Antibody Fv design against the RNA-binding protein KhpA

The target was KhpA, an RNA-binding protein from Bacillota; the sequence used may represent a single domain.

Target sequence: MLELIKFVVGTFADDPDAAEYEVTENGNAVTVKITLPESDMGKVIGRQGKIAKALRTIVRAGGLKENKKYNIEIAERGEKV

Starting Fv: VH: QVQLKESGPDLVQPSQTLSLTCTVSGFSMTYVSFHWVRQPPGKGLEWVGTLQFDGDTYYNSALKSRLSISRDTSKNQVFLKLSSLETEDTAMYYCTRALSYGNPSAPMGYWGQGTSVTVSS VL: DIQMTQTTSSLSASLGDRVTFSCRASQDIDDELNWYQQKPDGTVKLLIFYAYSLASGVPSRFSGSGSGTDYSLTIANLEQEDFATYFCQQSYSEVWTFGSGTKLEIK

Folding the sequences together gives this model.
């Protein structure tokens, strides 16, 4: 699933090499955190969130065949908790 | 740094409309969801409603007919309006932001300090 | 609406103890279960999301478990700052709901 995620993000981002990916597994739950520069946030999320919603739907469905529950978290570079 | 700060009147009368503002900074508002959560004195947390990243709104079923949540991106503000106030609307009101962008089920990762509202005649 | 039930309203424990909080949903929520901590001063923070994932800055002594309708939060080796109220919340439906909370008190 990670390669599919990278492919989709790289297709829409202006700077795909700036995208950072962190994978965390906890049992059958897999979280892929995608950190993007501000300039690519809108391009990857899409108008009204349509691209991000589609990606989450596809990845969630594909993950079930692996018996995995994929969660995608998108974050902006430089944001601190 | 992500910051959210609630503001508005601390005392309002029954039948009036409550108007609260959440002023935010340190992030782009465009693709993230915001929530309002309240806590009546001595009680637990109650979700009030959501302004989802795509512009859709979802409201607590008991409050839906009196509730409006909106934003002004140019001012970095999120708004809560609750009409026809009752004394039971007395609570601490919190503004929250989704943990991540573009995710309808994202948890409330960032919380304001809350603002106290008393509804009394 | 999905009801979230936390049947225990308070727990007493000592420093160093291990405690577990329970939360039950009225239907399967597919691990979209979150845990929040509210300190006595009213400040709230996210602890656990999607049943298992630790929020940033949360110590590893916190863990989440469960599936379907039954979920748990466990704190190992209780520290002074852990004495607070813990709420579960589902983000599965469009209408979000919290459990009533469980207060953790010093024995």
């Amino acid at each position: 699933m990670l390669e599919l995620i990278k492919f989709v993000v790289g297709t829409f981002a202006d700077d795909p090499d700036a995208a950072e990916y962190e994978v965390t597994e906890n049992g059958n739950a897999v979280t892929v955190k995608i950190t993007l520069p501000e300039s690519d946030m809108g391009k990857v999320i899409g108008r009204q969130g349509k691209i991000a919603k589609a990606l989450r739907t596809i990845v969630r469905a594909g993950g079930l065949k692996e018996n995995k529950k994929y969660n995608i978290e998108i974050a902006e570079r430089g944001e601190k908790v | 740094q992500v910051q959210l700060k609630e503001s508005g009147p601390d005392l309002v009368q029954p039948s009036q409309t409550l108007s609260l503002t959440c002023t935010v900074s340190g992030f782009s508002m465009t693709y993230v969801s915001f929530h309002w959560v309240r806590q009546p004195p001595g009680k637990g947390l109650e979700w009030v409603g959501t302004l989802q990243f795509d512009g859709d709104t979802y409201y607590n079923s008991a409050l839906k007919s009196r509730l409006s949540i909106s934003r002004d991106t140019s001012k970095n503000q999120v708004f809560l309006k609750l009409s026809s106030l009752e004394t039971e609307d007395t609570a601490m009101y919190y503004c929250t932001r989704a943990l991540s962008y573009g995710n309808p089920s994202a948890p409330m990762g960032y919380w304001g300090q809350g603002t106290s509202v008393t509804v009394s005649s | 609406d999905i009801q979230m039930t936390q049947t225990t309203s308070s727990l007493s424990a000592s420093l160093g103890d291990r405690v577990t909080f329970s939360c039950r949903a009225s239907q399967d929520i597919d691990d979209e279960l979150n845990w929040y901590q509210q300190k006595p001063d009213g400040t709230v923070k996210l602890l656990i999301f999607y049943a298992y994932s630790l929020a940033s800055g949360v110590p590893s002594r916190f863990s989440g478990s469960g599936s379907g309708t039954d979920y748990s939060l466990t704190i190992a080796n209780l520290e002074q700052e852990d004495f607070a109220t813990y709420f579960c919340q589902q983000s599965y439906s469009e209408v979000w709901t919290f459990g009533s909370g469980t207060k953790l008190e010093i024995k």

The site spanned a helical face of the target (M41, G42, I45, R56), the intervening Q48–G49 loop, a strand surface (N26, K69, N71, E73 to E76) and the tail (E79, V81). The starting Fv placed CDR-H3 between helices and strands, CDR-H1 and CDR-H2 around target I45 and Q48, and VL by target N26, K69 and N71. Binder residues are labelled VH or VL and numbered sequentially along each chain, not by an antibody scheme. All structures and binding effects here were computed and would need confirming by experiment.

Round 1. The binder bearing VH G102→Q was predicted to hold the target far less well than the current lead, the starting Fv. The CDR-H3 glycine had hydrogen bonded through its backbone to target R56. With glutamine, no reliable complex could be modelled, so the contacts offered no explanation, though lack of room was plausible. Glycine stayed.

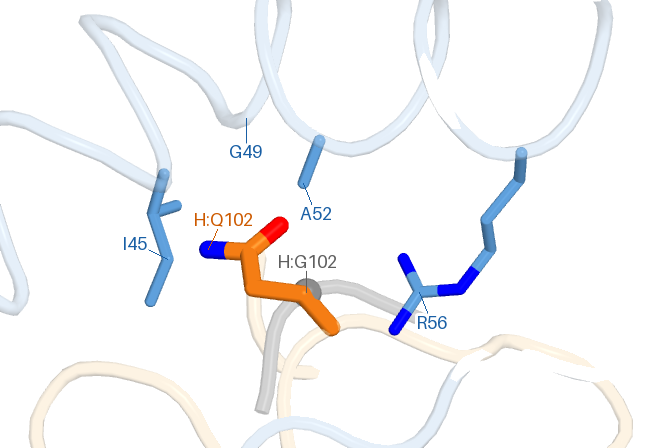
VH G102→Q near target I45, G49, A52 and R56, with the old side chain gray, the new one orange and target residues blue. Dashes in these pictures mark polar contacts in a single prediction; a bond that most other predictions lack is treated as absent in the text.

Round 2. In predicted binding, VL D31→E was on par with the current lead. Both acids formed a salt bridge from CDR-L1 to target K69, suggesting that this pairing tolerated an extra methylene. The replacement was not kept.

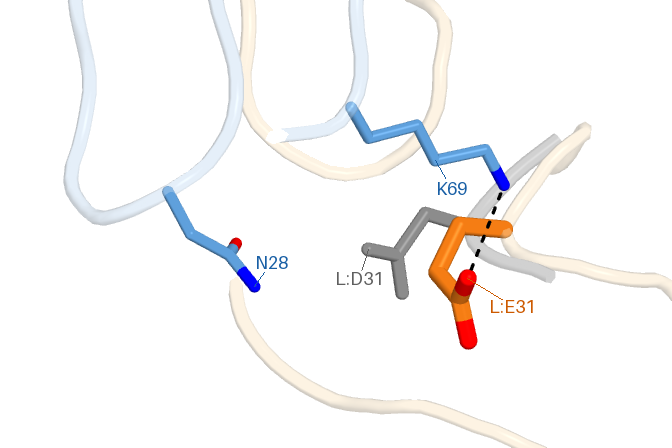
VL D31→E near target N28 and K69.

Round 3. VH G102→N was computed to be unfavorable relative to the current lead. Asparagine retained the backbone bond to target R56, packed against I45, G49 and A52, and hydrogen bonded to the G49 backbone. However, VH F53 lost target G49 and VH D54 lost Q48. Fitting a side chain here may have displaced CDR-H2, and the replacement was dropped.

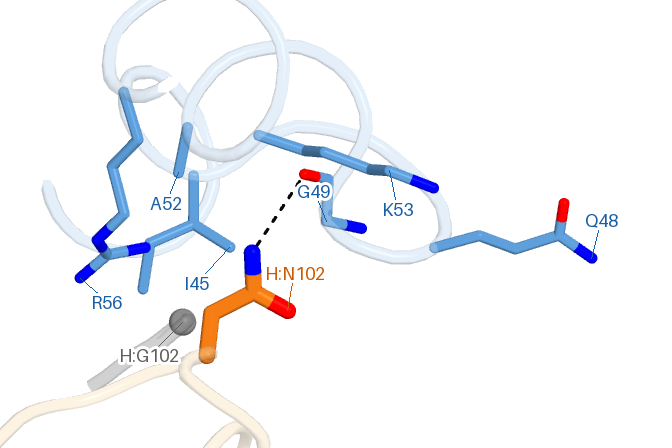
VH G102→N near target I45, Q48, G49, A52, K53 and R56.

Round 4. Predicted binding under VH L99→K/VL D30→K was improved, and this pair became the current lead. In CDR-H3, leucine had made no stable target contact, whereas lysine packed against target E73 and formed a salt bridge with it. In CDR-L1, aspartate had only grazed target R60, and lysine found no lasting partner. Elsewhere, VL Y50 gained a hydrogen bond to target R60, and VH G26 a backbone bond to K80. The salt bridge was a plausible contributor, but this round could not separate the two replacements.

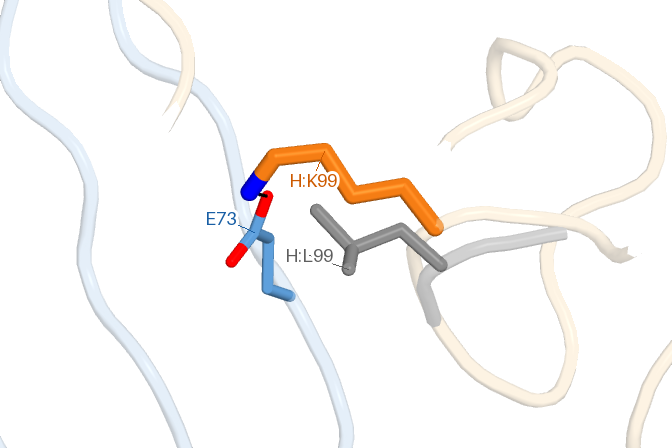
VH L99→K near target E73.

Round 5. Our model estimated that VH N103→H left binding about level with the current lead. This CDR-H3 position exchanged a hydrogen bond to target R56 for packing against it. VH S100 gained a bond to the target I74 backbone, while VL E32 lost its salt bridge to R60. The changes may have offset one another, and asparagine stayed.

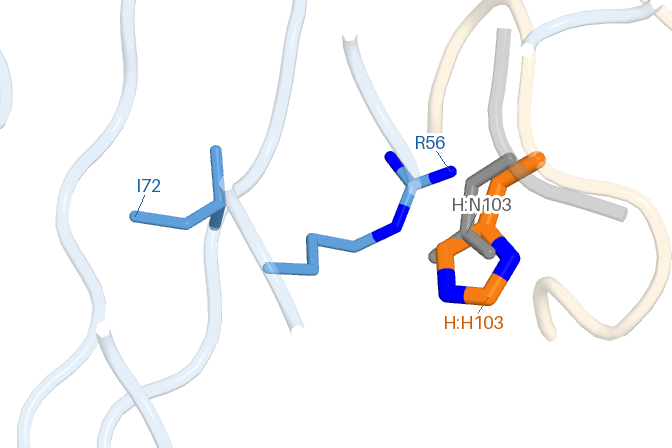
VH N103→H near target R56 and I72.

Round 6. The binder bearing VH S105→N was predicted to hold the target better than the current lead, and it took over. Serine at this CDR-H3 position had just brushed target R56, and asparagine made no persistent contact. The contacts did not explain the gain; an effect on loop shape was only a possibility.

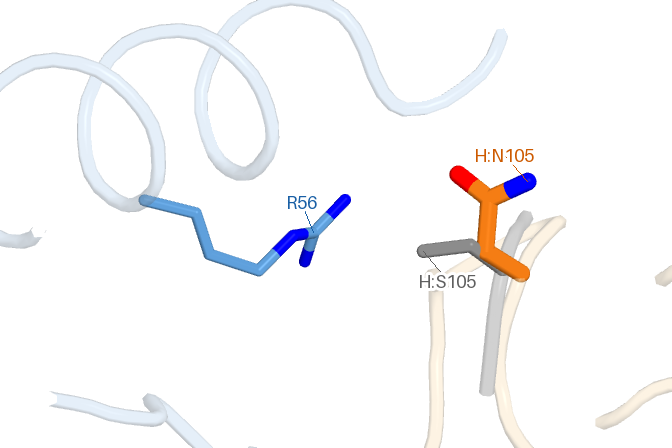
VH S105→N near target R56.

Round 7. In predicted binding, VH N103→L made the binder far superior to the current lead, and it was carried forward. Asparagine had packed only on target R56. Leucine also reached A52 and I72, bridging helix and strand. VH Y31 and VH S100 gained hydrogen bonds to the target backbone at G42 and I74, respectively, and VH F53 reached I45. Two nonpolar residues and the aliphatic stem of an arginine presumably suited leucine better than the polar asparagine or histidine.

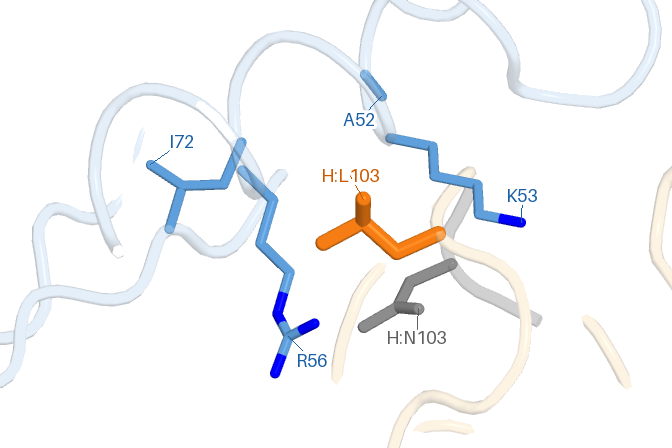
VH N103→L near target A52, K53, R56 and I72.

Round 8. VH Y101→H/VL Y52→W had no clear computed effect relative to the current lead. In CDR-H3, histidine preserved the packing on target M41 and I74 to E76 and the backbone bond to I74. It lost E79 but added another bond to the I74 backbone. In CDR-L2, tryptophan still lay against target K69 but lost the hydrogen bond to it. Neither tyrosine hydroxyl appeared essential, although the pair was not kept.

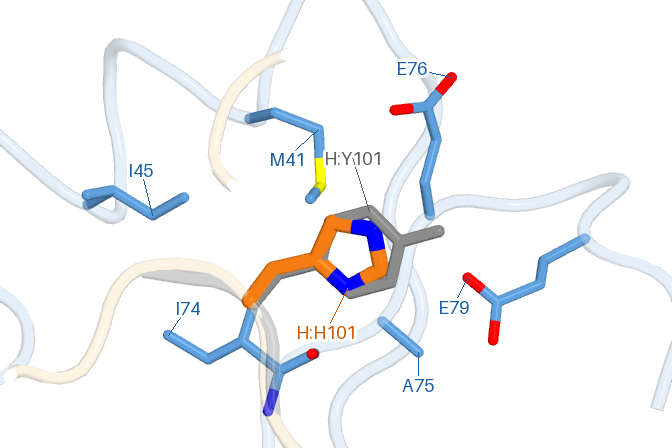
VH Y101→H near target M41, I45, I74, A75, E76 and E79.

Round 9. Predicted binding under VH S100→Y was impaired relative to the current lead. Both residues packed on target E73, but only serine hydrogen bonded to the I74 backbone. VL E32 also lost its salt bridge to target R56. A small hydroxyl side chain seemed to fit this strand edge better than a bulky ring, and serine stayed.

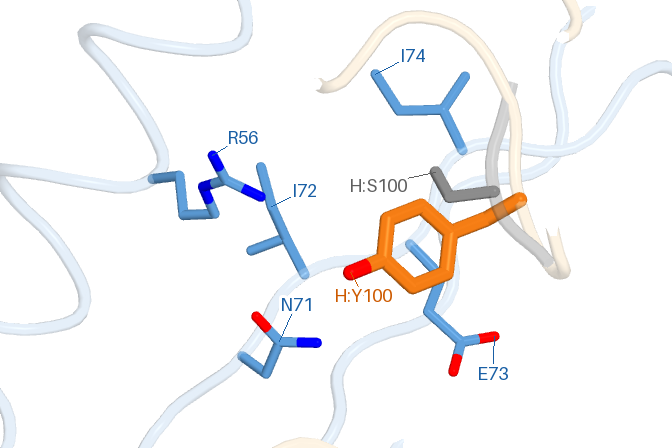
VH S100→Y near target R56, N71, I72, E73 and I74.

Round 10. Our model estimated that VL Y52→H did not appreciably change binding from that of the current lead. Like tyrosine, histidine packed against target K69 and hydrogen bonded to it, so either polar ring seemed adequate. The lead was unchanged.

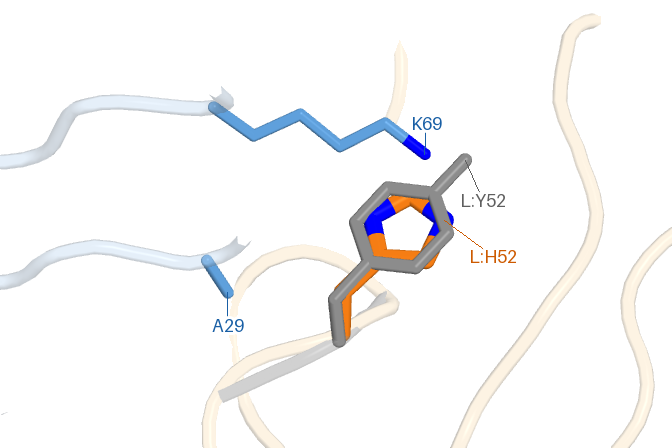
VL Y52→H near target A29 and K69.

Round 11. The binder bearing VH L103→F was predicted to hold the target less well than the current lead. Phenylalanine kept target A52, R56 and I72 and added K53 and I74. Meanwhile, VL E32 lost its salt bridge to target R56, and VL K30 its backbone bond to R60. The larger, rigid ring may have unsettled the neighboring polar contacts, so that touching more of the target did not pay. Leucine stayed.

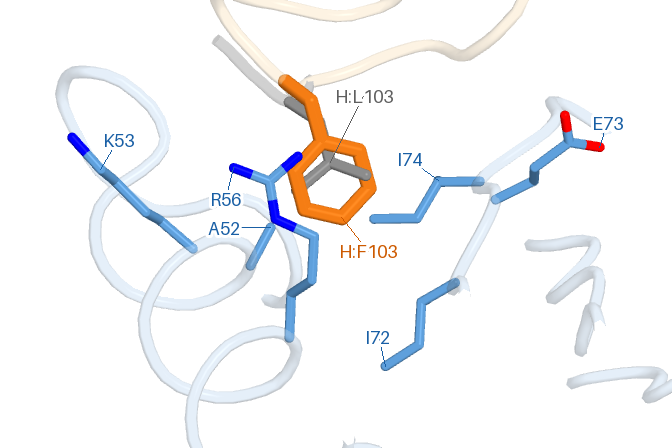
VH L103→F near target A52, K53, R56, I72, E73 and I74.

Round 12. In predicted binding, VH F53→Y was inferior to the current lead and was dropped. The CDR-H2 phenylalanine had rested on target I45, Q48 and G49. Tyrosine added hydrogen bonds to the Q48 and G49 backbone but no longer reached I45. Those bonds apparently did not repay the lost nonpolar contact and the cost of taking a hydroxyl out of water.

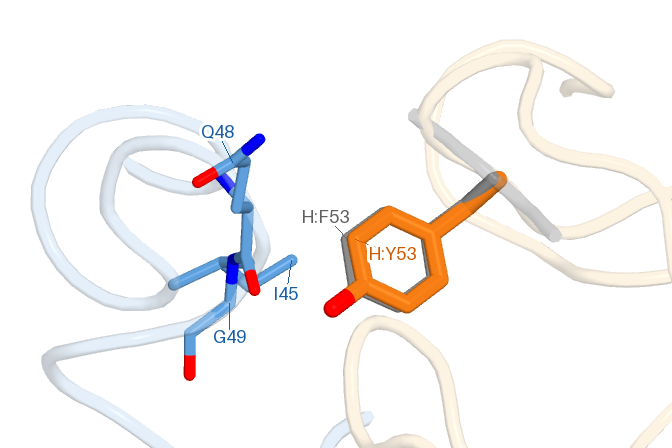
VH F53→Y near target I45, Q48 and G49.

Round 13. VH K99→A was computed to be unfavorable relative to the current lead. The salt bridge to target E73 disappeared, and alanine scarcely reached that residue. VH Y31 also lost its bond to target G42, and VH F53 its packing on I45. This single replacement supported a contribution from the VH lysine introduced in round 4, which stayed.

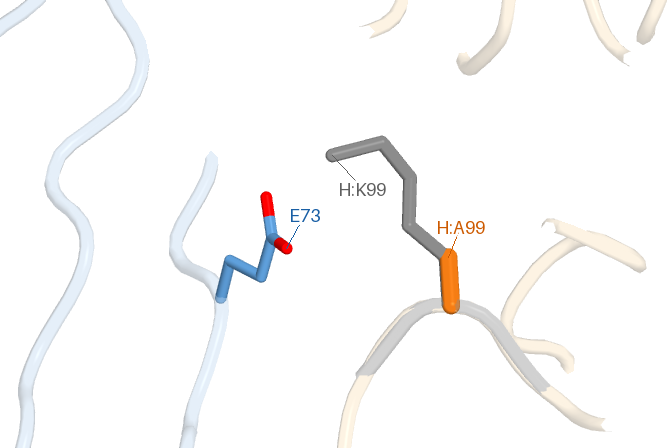
VH K99→A near target E73.

Round 14. Predicted binding under VH G102→I was greatly impaired relative to the current lead. Glycine had lightly touched target I45, G49 and A52. Isoleucine packed on I45, A52 and I74, but VH F53 lost target Q48 and VH Y31 lost its bond to G42. Polar and nonpolar side chains had now both fared worse here, suggesting limited space or a backbone shape that needed glycine. The replacement was dropped.

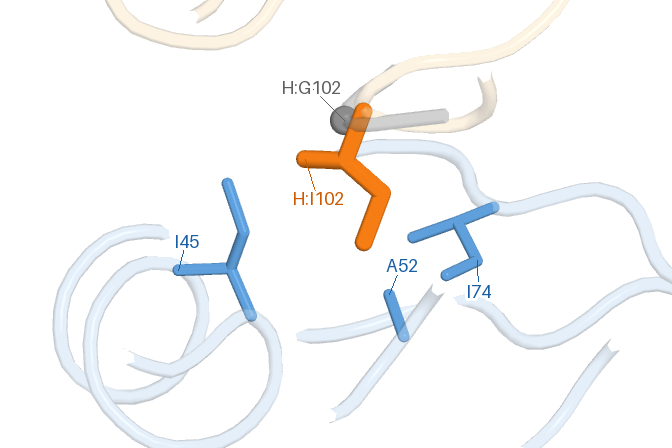
VH G102→I near target I45, A52 and I74.

Round 15. Our model estimated that VH G26→F/VL Y50→W left binding much as in the current lead. In CDR-H1, glycine had skimmed target E79 and K80, whereas phenylalanine packed on K80 and made a backbone bond to it. In CDR-L2, tryptophan covered target R56 and N71 as tyrosine had. The added grip on the possibly mobile tail brought no net benefit in this pair, which was not kept.

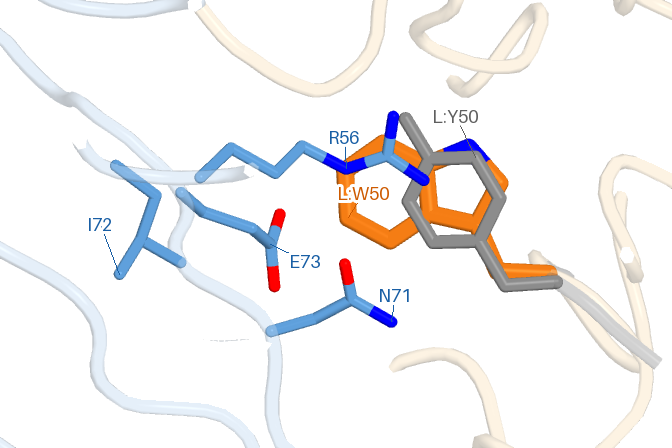
VL Y50→W near target R56, N71, I72 and E73.

Round 16. The binder bearing VH S100→R/VL Y50→W was predicted to hold the target far less well than the current lead. Serine had contacted target E73 and I74, and tyrosine R56 and N71, but the variant gave no trustworthy bound structure. Since the tryptophan had been tolerated in round 15, suspicion fell on arginine, perhaps too bulky despite the nearby acid. Neither replacement was kept.

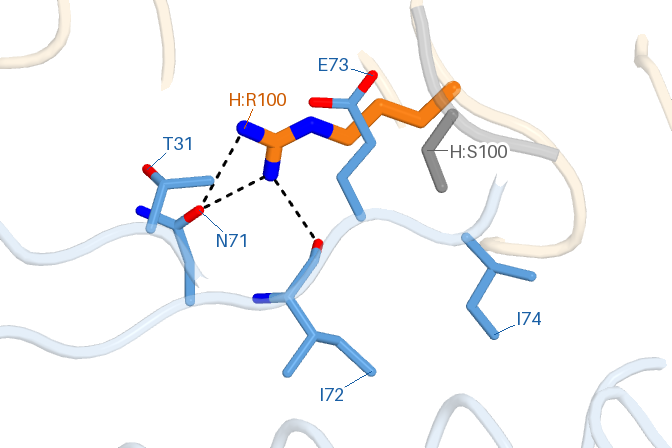
VH S100→R near target T31, N71, I72, E73 and I74.

Round 17. In predicted binding, VH Y101→G/VL S53→Q was on par with the current lead. Glycine gave up all of tyrosine's packing and its bond to target E79, retaining only the backbone bond to I74. In CDR-L2, serine had made glancing contacts, whereas glutamine packed on target A29 and N71 and hydrogen bonded to T31 and the K69 backbone. Either the ring mattered less than its contacts implied or glutamine compensated. The pair was not adopted.

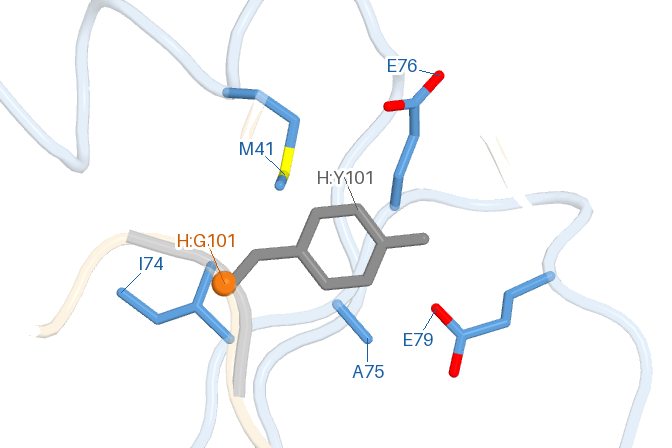
VH Y101→G near target M41, I74, A75, E76 and E79.

Round 18. VH F53→Y/VH K99→L was computed to be strongly unfavorable relative to the current lead. Tyrosine again bonded to the target Q48 backbone and lost I45, while leucine packed on E73 without a salt bridge. The drop exceeded that for the tyrosine alone, consistent with a further cost from removing the charge. Both were discarded.

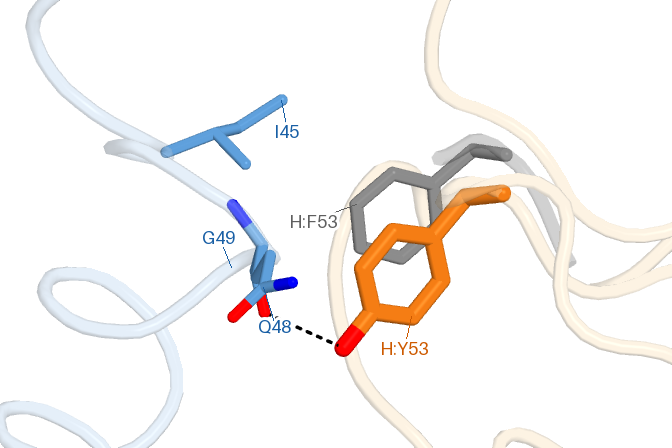
VH F53→Y near target I45, Q48 and G49.

The best design was the lead from round 7, carrying VH L99→K/VH N103→L/VH S105→N/VL D30→K. It was predicted to bind far better than the starting Fv, with a confidently modelled interface.

Final Fv: VH: QVQLKESGPDLVQPSQTLSLTCTVSGFSMTYVSFHWVRQPPGKGLEWVGTLQFDGDTYYNSALKSRLSISRDTSKNQVFLKLSSLETEDTAMYYCTRAKSYGLPNAPMGYWGQGTSVTVSS VL: DIQMTQTTSSLSASLGDRVTFSCRASQDIKDELNWYQQKPDGTVKLLIFYAYSLASGVPSRFSGSGSGTDYSLTIANLEQEDFATYFCQQSYSEVWTFGSGTKLEIK

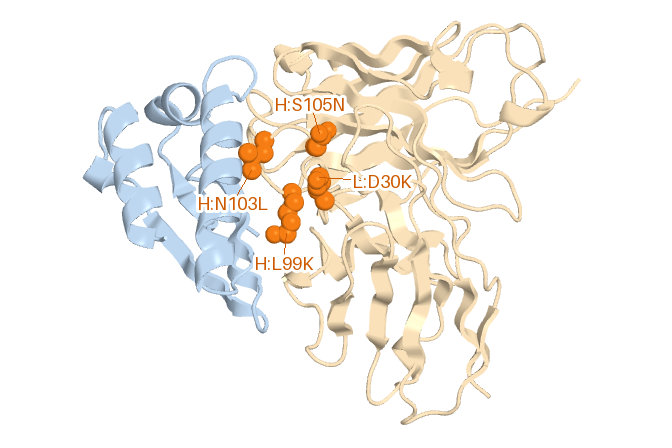
The whole final complex, with the target pale blue, the binder pale orange and side chains differing from the start as orange spheres.

For this target, the predictions favored a closely fitted CDR-H3: lysine at VH 99 opposite target E73, a small hydrogen-bonding serine at VH 100 beside the I74 backbone, glycine at VH 102, and a medium aliphatic leucine at VH 103 against A52, R56 and I72. VH 101 kept its backbone bond to target I74 with every residue tried, and its side chain was replaceable in the pairs tested. Asparagine was favored at VH 105 for unclear reasons, and VL K30 was never assessed alone.

Around this core, the predictions preferred phenylalanine at VH 53 over target I45 and the Q48–G49 loop. They accepted either acid at VL 31 and several aromatic rings at VL 52, both facing target K69. VH Y31 on target M41, G42 and I45, VH R97 paired with E79, and VL E32 paired with R56 and R60 also supported the modelled interface but were never varied. The predictions argued against a side chain at VH 102, bulk at VH 100, phenylalanine in place of leucine at VH 103, a hydroxyl on the VH 53 ring and loss of the charge at VH 99, even where such a replacement added contacts of its own.